# Substitutions in a minibinder against a Roadblock/LAMTOR2 domain

An isoleucine on a helix, flanked by leucines and ringed by arginines and glutamates, marks the centre of this binding site. The target is a Roadblock/LAMTOR2 domain-containing protein from unclassified Candidatus Bathyarchaeota.

Target sequence: MGWVAFGPGAGPGEGRVEAVIKRLSALAGVSMVMIVGPGGEEIYRWYKTSADRLRIGLEAKDVLELVEKASSFLSKAGSGPLEDMIIRTKENVAVIQAAGNAFLVTVAYRSANLALLLIRSRITAEELSGILG

Starting minibinder, 66 residues: MKIETEEDLDAFKDRNSIEFAAAMMSLADSMKAAGATSEEILEAAERYAEPDDRYLERVREEFDSR

Co-folded model of the target and the binder:
Amino acid sequence: MGWVAFGPGAGPGEGRVEAVIKRLSALAGVSMVMIVGPGGEEIYRWYKTSADRLRIGLEAKDVLELVEKASSFLSKAGSGPLEDMIIRTKENVAVIQAAGNAFLVTVAYRSANLALLLIRSRITAEELSGILG
Amino acid sequence: MKIETEEDLDAFKDRNSIEFAAAMMSLADSMKAAGATSEEILEAAERYAEPDDRYLERVREEFDSR
Repeated sequence: MGWVAFGPGAGPGEGRVEAVIKRLSALAGVSMVMIVGPGGEEIYRWYKTSADRLRIGLEAKDVLELVEKASSFLSKAGSGPLEDMIIRTKENVAVIQAAGNAFLVTVAYRSANLALLLIRSRITAEELSGILG
Repeated sequence: MKIETEEDLDAFKDRNSIEFAAAMMSLADSMKAAGATSEEILEAAERYAEPDDRYLERVREEFDSR
């Protein structure tokens, strides 16, 4: 059973958010799921284990800064809006997926099935965008 | 899928590659455009993104027997 925390501004619909992220968070190897609002606010944060909570110190504001820098870089190429980012390190993969005006962030071990991770992230983000408005 | 060549084996090993993941995302896009539900897309993803256990065992046995 994972640890669940809700950020500032949490209100009605937190149970809907938990239900929507469950298929993503249930994927083997997923360690953390976080939802970052358009102002850098943490809407939702979940860890698989308490050990994951201690080792993963990613903050919502850092995610927004990364997305803004990536978007700025790509705007020089005339690209459309950023849809997702896939960041792979030796130990981990992180997926940042646009969900309307918010961002769905998933951190998993490199052993996680990448295709399933990406497909579940996209579908989860689509469902979240309907909830978050 | 039958493993008959070294290329078949390499393709099997590459199923967790970025290239394979991109292909699966393209399949998901095509399914959505054709009217598939999220559940149908997830089912297809699980079916095609992980190798058949029978093929994994046969691949290992085939190469270990040499």

All structures here are computer models, and the binding effects are predicted from them, not measured.

Binder helices 1 and 2 lie around that isoleucine, the target's Ile119. Each round alters the incumbent, the best binder so far, and its substitutions carry forward only if the variant takes that place.

## Round 1: Ala28→Met

Q: Ala28, in binder helix 1, only grazes target Ile119. Is a methionine here predicted to be an improvement?

A: No, it's on par, and the starting design stays. Met28 rests against target Ile119, Arg122 and Ile123, but the added contact brings no clear benefit.

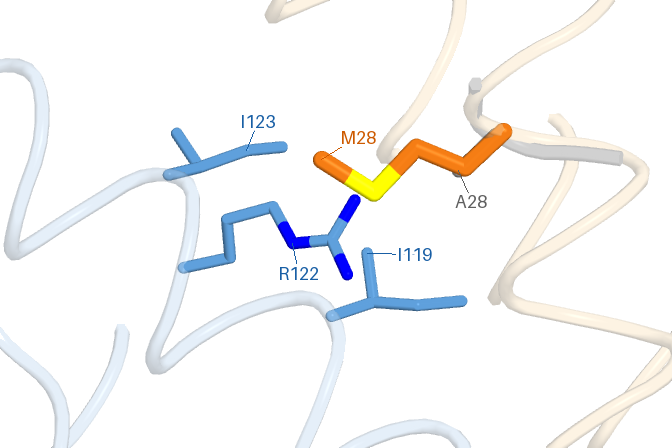
Ala28→Met beside target Ile119, Arg122 and Ile123, with the old side chain gray, the new one orange and target residues blue. Throughout, dashed lines are the polar contacts of just the one model drawn; the discussion ignores those that don't recur across predictions.

## Round 2: Ser17→Tyr + Leu42→Tyr

Q: Ser17 in helix 1 brushes target Leu114, while Leu42 in helix 2 nestles against target Arg23, Arg120 and Ile123. Is looser binding predicted with tyrosine at both?

A: Yes, looser. The variant cannot be placed reliably on the target. Either ring may be too bulky for its position.

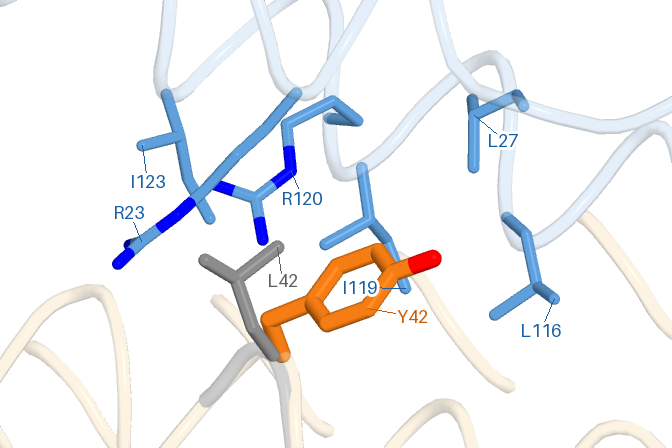
Leu42→Tyr among target residues including Arg23, Arg120 and Ile123.

## Round 3: Asp29→Glu + Glu46→Val

Q: Asp29 in helix 1 forms a salt bridge with target Arg122, as Glu46 in helix 2 does with target Arg120. What is the predicted verdict on glutamate and valine, respectively?

A: Detrimental, with no trustworthy pose. Valine cannot pair with arginine, and the longer Glu29 may misplace its charge, so either could be responsible.

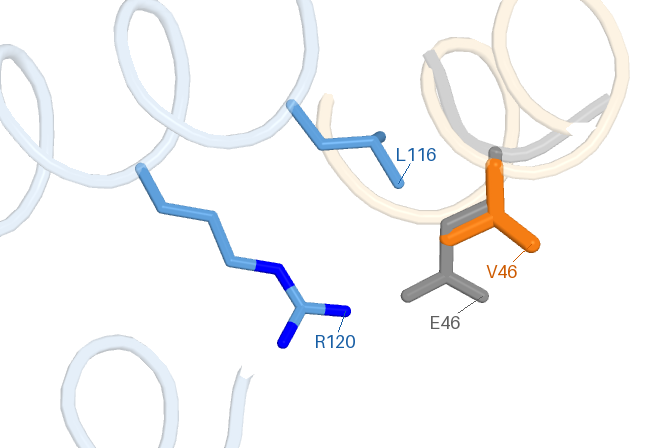
Glu46→Val beside target Leu116 and Arg120.

## Round 4: Ile18→Ala + Met24→Leu

Q: In helix 1, Ile18 leans on target Arg88, and Met24 on target Ala115 and Ile119. Are alanine and leucine in their places expected to improve binding?

A: No, they're a step backward, and the binder's position becomes uncertain. Alanine may give up useful nonpolar contact, or branched leucine may fit poorly.

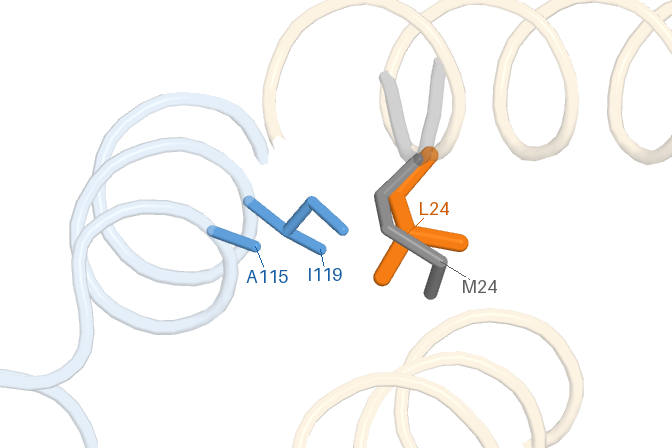
Met24→Leu beside target Ala115 and Ile119.

## Round 5: Met25→Trp

Q: Met25 in helix 1 lies across target Leu118, Ile119 and Arg122. Is the target expected to be held less tightly with tryptophan there?

A: Yes, less tightly. No dependable arrangement emerges, perhaps because a broad, rigid ring cannot follow the surface as flexible methionine does.

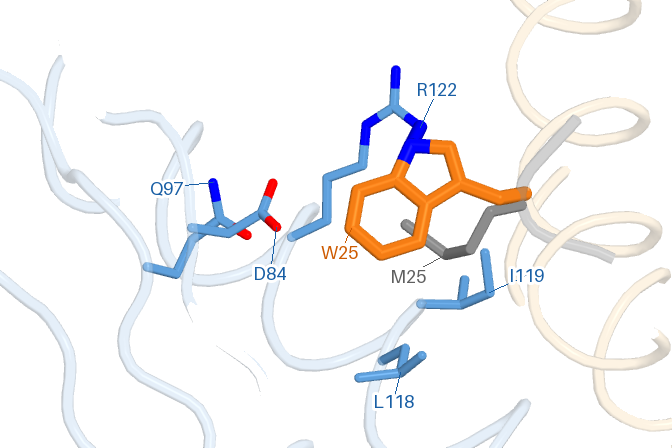
Met25→Trp among target residues including Leu118, Ile119 and Arg122.

## Round 6: Met24→Ser + Ser38→Asn

Q: Met24 covers target Ala115 and Ile119, and Ser38 in helix 2 meets target Ile123. What is the computed verdict on serine at 24 with asparagine at 38?

A: Beneficial, and this becomes the incumbent. Asn38 keeps the Ile123 contact and hydrogen-bonds to target Glu126 and Glu127. Ser24 only skims methionine's former partners, while binder Tyr48 settles onto target Ile119. The amide's reach toward the acids is a plausible cause, though neither substitution is tested alone.

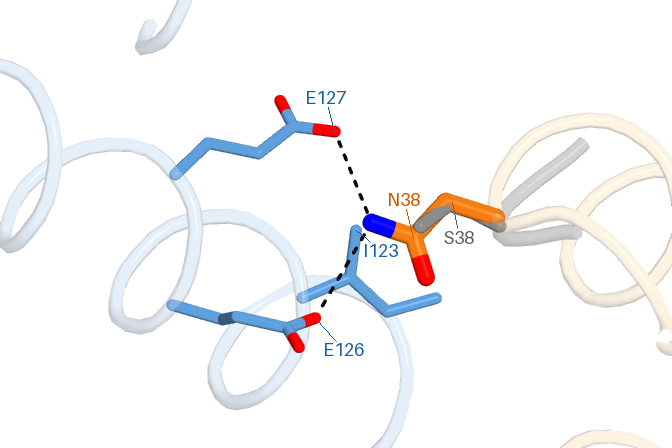
Ser38→Asn beside target Ile123, Glu126 and Glu127.

## Round 7: Leu56→Tyr + Arg60→Ile

Q: Far along helix 2, Leu56 just reaches target Ser111, and Arg60 has no lasting target contact. Do tyrosine and isoleucine there improve predicted binding?

A: No, they set it back. Neither engages the target, and binder Tyr48 leaves target Ile119, suggesting an indirect effect.

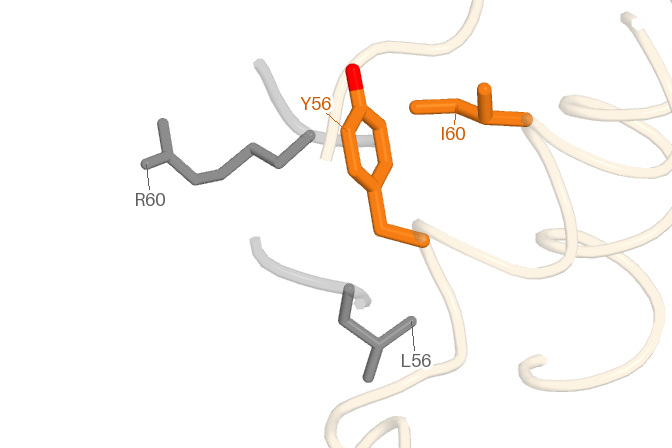
Leu56→Tyr + Arg60→Ile, with the old binder laid onto the new pose.

## Round 8: Tyr48→Glu + Asp64→Glu

Q: In helix 2, Tyr48 rests on target Ile119, while Asp64 is outside the interface. Does modelled binding weaken when both become glutamate?

A: Yes, it weakens. Neither glutamate holds onto the target, and binder Asn38 loses its hydrogen bond to target Glu126. A charged group probably replaces a ring poorly beside isoleucine, though Glu64 may contribute.

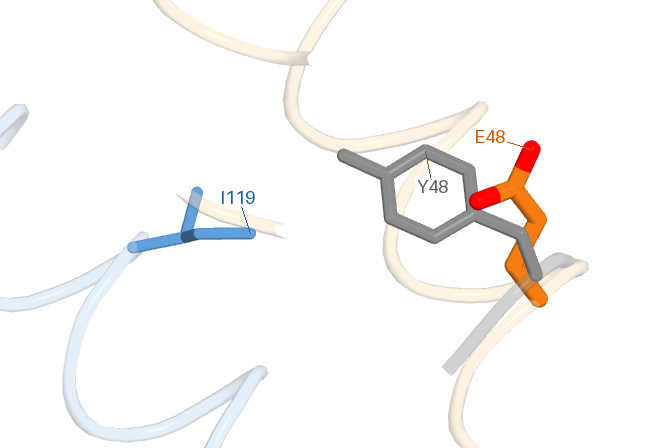
Tyr48→Glu beside target Ile119.

## Round 9: Asn38→Val + Ala49→Met

Q: Asn38 touches target Ile123 and bonds to Glu126 and Glu127. Ala49, also in helix 2, sits on target Leu116, its backbone hydrogen-bonded to target Asn113. What is the predicted verdict on valine at 38 with methionine at 49?

A: Strongly detrimental, with no reliable placement. Valine's side chain cannot donate hydrogen bonds, and methionine may overfill a spot where the backbone comes close to the target.

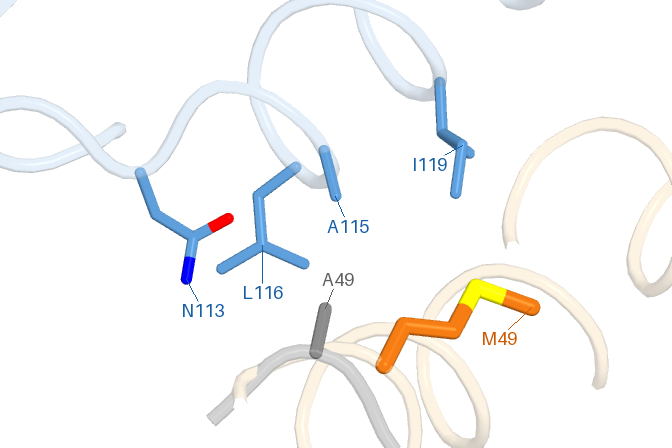
Ala49→Met beside target Asn113, Ala115, Leu116 and Ile119.

## Round 10: Met25→Ile + Tyr48→Asp

Q: Met25 contacts target Leu118, Ile119 and Arg122, and Tyr48 shares Ile119. Is a variant with isoleucine at 25 and aspartate at 48 predicted to beat the incumbent?

A: No, it falls behind. Ile25 keeps the same partners, but Asp48 finds none, and binder Ala49 loses its backbone bond to target Asn113. Reduced nonpolar cover around Ile119 may be the cost.

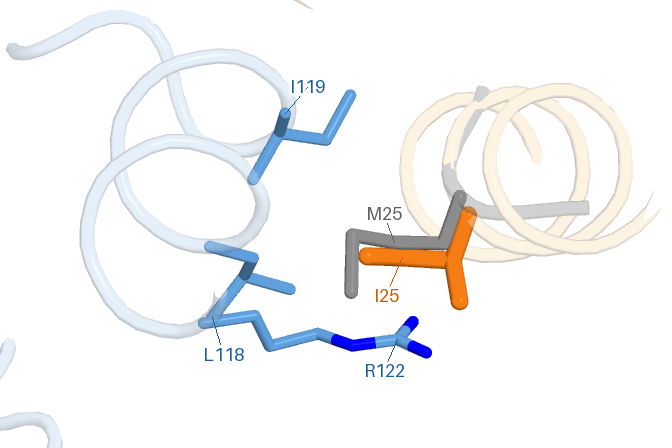
Met25→Ile beside target Leu118, Ile119 and Arg122.

## Round 11: Glu57→Gln + Asp64→Tyr

Q: Neither Glu57 nor Asp64, late in helix 2, stays in touch with the target. Is looser binding expected when they become glutamine and tyrosine?

A: Yes, looser. Both stay outside the interface, and binder Tyr48 slips off target Ile119. Losing negative charge might matter against an arginine-rich site, but the contacts give no direct explanation.

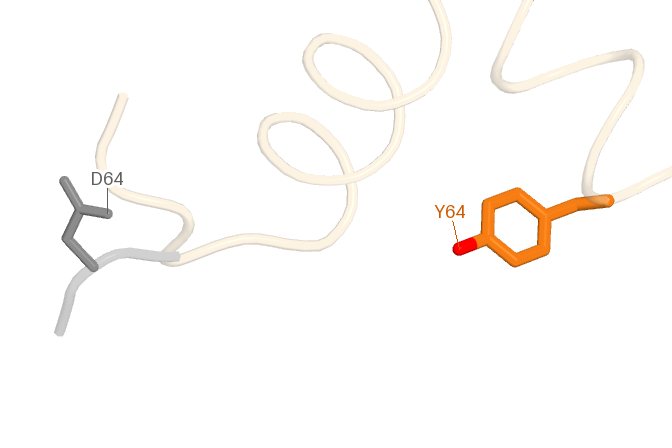
Asp64→Tyr, with the old binder laid onto the new pose.

## Round 12: Ala45→Tyr + Arg60→Met

Q: Ala45 in helix 2 fits against target Ile119, while Arg60 has no regular target partner. What is the computed verdict on tyrosine at 45 with methionine at 60?

A: Detrimental. Tyr45 still meets Ile119, and Met60 stays unengaged. Binder Asn38, Ile41 and Tyr48 lose hold of target Glu127, Ile123 and Ile119, respectively, as though the ring props the helices apart.

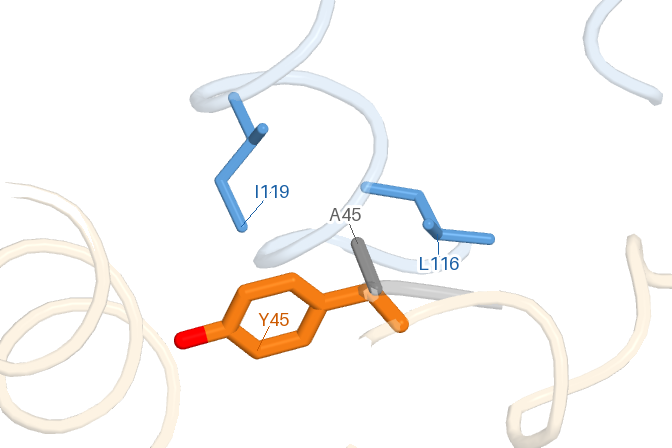
Ala45→Tyr beside target Leu116 and Ile119.

## Round 13: Phe12→Leu + Leu42→Gln

Q: Phe12 in helix 1 grazes target Ser111, and Leu42 lies among target Arg23, Arg120 and Ile123. Do leucine at 12 and glutamine at 42 improve predicted binding?

A: No, it's a step backward. Leu12 has no stable target contact, Gln42 only brushes leucine's old partners, and binder Ile41 and Tyr48 lose their packing. Ile123 and the arginines' hydrocarbon stems probably prefer a nonpolar neighbour, though the substitutions are not separated.

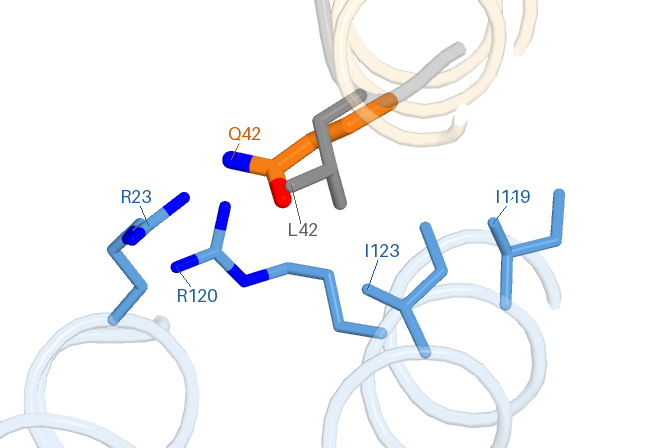
Leu42→Gln beside target Arg23, Ile119, Arg120 and Ile123.

## Round 14: Glu50→Leu + Asp64→Glu

Q: In the incumbent's helix 2, Glu50 lightly touches target Asn113, and Asp64 stands clear. Is the target predicted to be bound less tightly with leucine at 50 and glutamate at 64?

A: No, about as tightly, so the incumbent stays. Leu50 makes the same faint contact and Glu64 gains none, suggesting that these peripheral positions tolerate the pair.

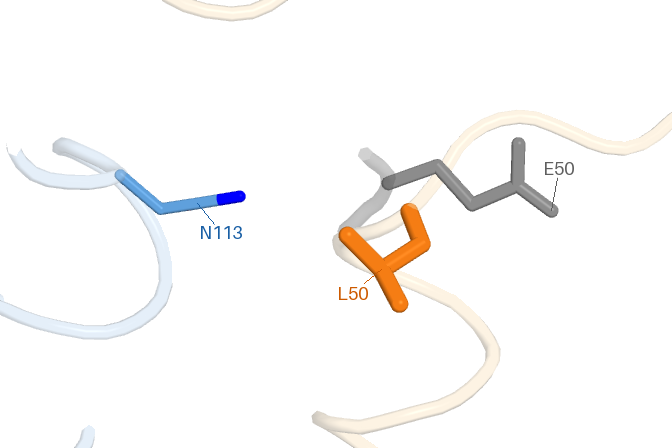
Glu50→Leu beside target Asn113.

## Round 15: Ala45→Leu

Q: Ala45 presses against target Ile119. What is the predicted verdict on leucine there, with nothing else changed?

A: Detrimental. Leu45 keeps that contact, and binder Ile41 and Leu42 join it on Ile119, but they lose target Ile123 and Arg120, respectively. Binder Asn38 also loses its bond to target Glu127. As with tyrosine, extra bulk seems to shift helix 2 out of its fit.

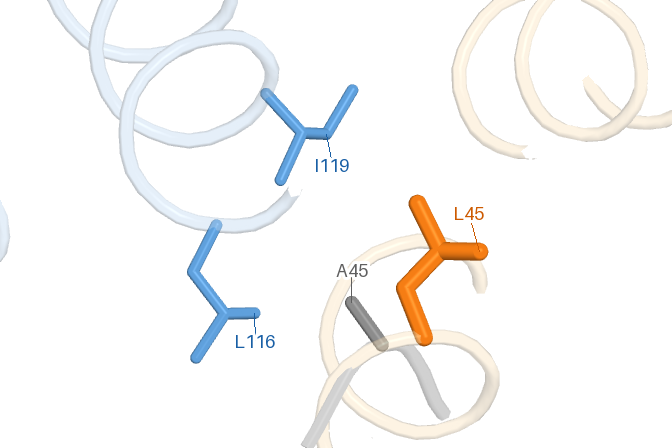
Ala45→Leu beside target Leu116 and Ile119.

## Round 16: Glu46→Thr

Q: The incumbent's Glu46 lies along target Leu116 and pairs with target Arg120. Is threonine a predicted improvement?

A: No, it's a setback. Thr46 hardly reaches either, and binder Ile18 and Tyr48 come away from target Leu114 and Ile119. Together with the earlier valine variant, this suggests that the position needs glutamate's length, its charge or both.

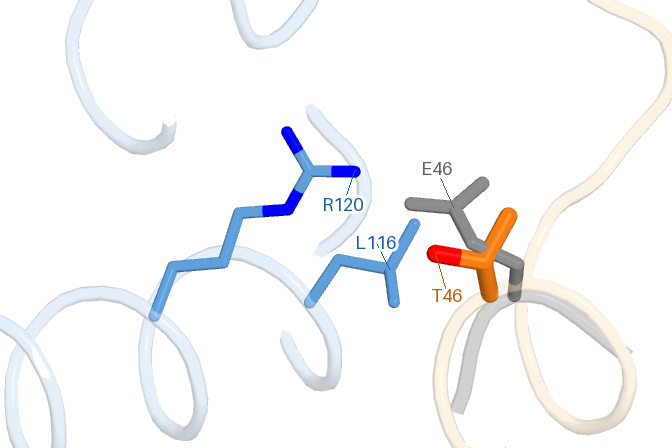
Glu46→Thr beside target Leu116 and Arg120.

## Round 17: Asn38→Tyr + Ala49→Ile

Q: Asn38 engages target Ile123, Glu126 and Glu127, and Ala49 meets target Asn113 and Leu116. Is weaker binding expected with tyrosine at 38 and isoleucine at 49?

A: Yes, far weaker, and the pose is unresolved. As in round 9, lost hydrogen bonds at 38 or crowding at 49 could explain it.

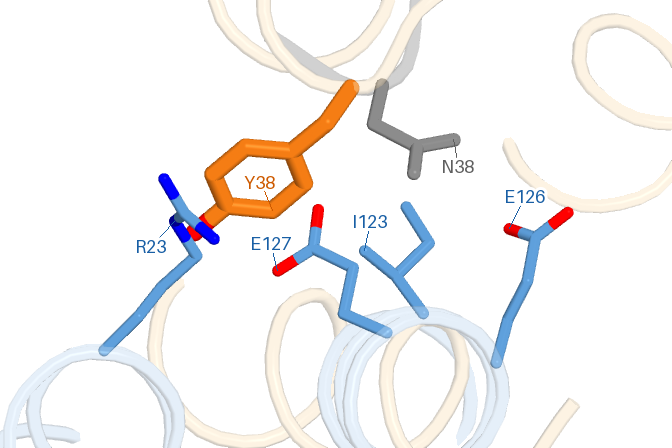
Asn38→Tyr near target Arg23, Ile123, Glu126 and Glu127, with the variant laid onto the earlier design's pose.

## Round 18: Pro51→Gln

Q: Pro51 in helix 2 makes glancing contact with target Asn113. Is glutamine there predicted to improve on the incumbent?

A: Yes, by a large margin, and the variant takes over. Gln51 has no lasting target contact, yet binder Asp14 in helix 1 gains salt bridges to target Arg88 and Arg110. Binder Asn16 and Ile18 release target Leu114, and Tyr48 leaves target Ile119. Proline restricts the backbone and lacks an amide hydrogen, so replacing it may let the binder settle differently.

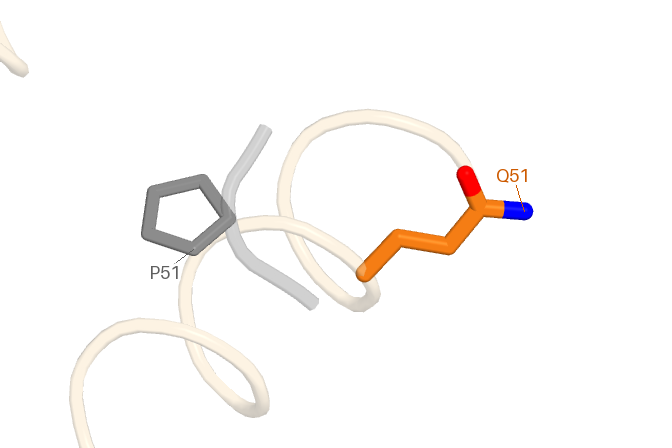
Pro51→Gln, with the old binder laid onto the new pose.

## What this target wants from a binder

The best design overall carries Met24→Ser + Ser38→Asn + Pro51→Gln. It is predicted to bind far better than the start, through a confidently modelled interface.

Final sequence: MKIETEEDLDAFKDRNSIEFAAASMSLADSMKAAGATNEEILEAAERYAEQDDRYLERVREEFDSR

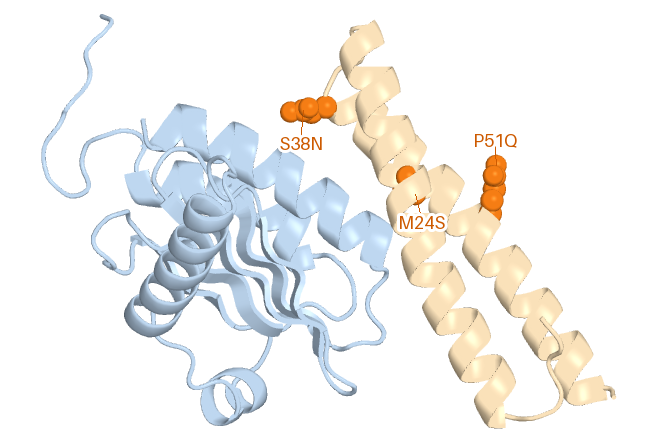
The final complex, with the target pale blue, the binder pale orange and side chains that differ from the start as orange spheres.

The predictions favor a close nonpolar fit over target Leu114, Ala115, Leu116, Leu118, Ile119 and Ile123, supplied by binder Phe20, Ala21, Met25, Ile41, Leu42, Ala45 and Ala49. They prefer methionine to tryptophan at 25, and a small side chain at 45. Leucine at 42 and alanine at 49 also look preferable, though only paired substitutions test them.

Around that core, they favor complementary polar groups. Binder Asp14 pairs with target Arg88 and Arg110, while binder Asp29, Glu39 and Glu46 pair with target Arg122, Arg23 and Arg120, respectively. The target's acidic edge takes binder Lys32 at Glu126, and the hydrogen-bond donor Asn38 at Glu126 and Glu127.

Away from direct contact, the predictions favor glutamine over proline at binder position 51. They argue against adding bulk where the helices already meet closely, placing polar groups in the nonpolar core, and replacing the acid at 46 with a short, neutral side chain.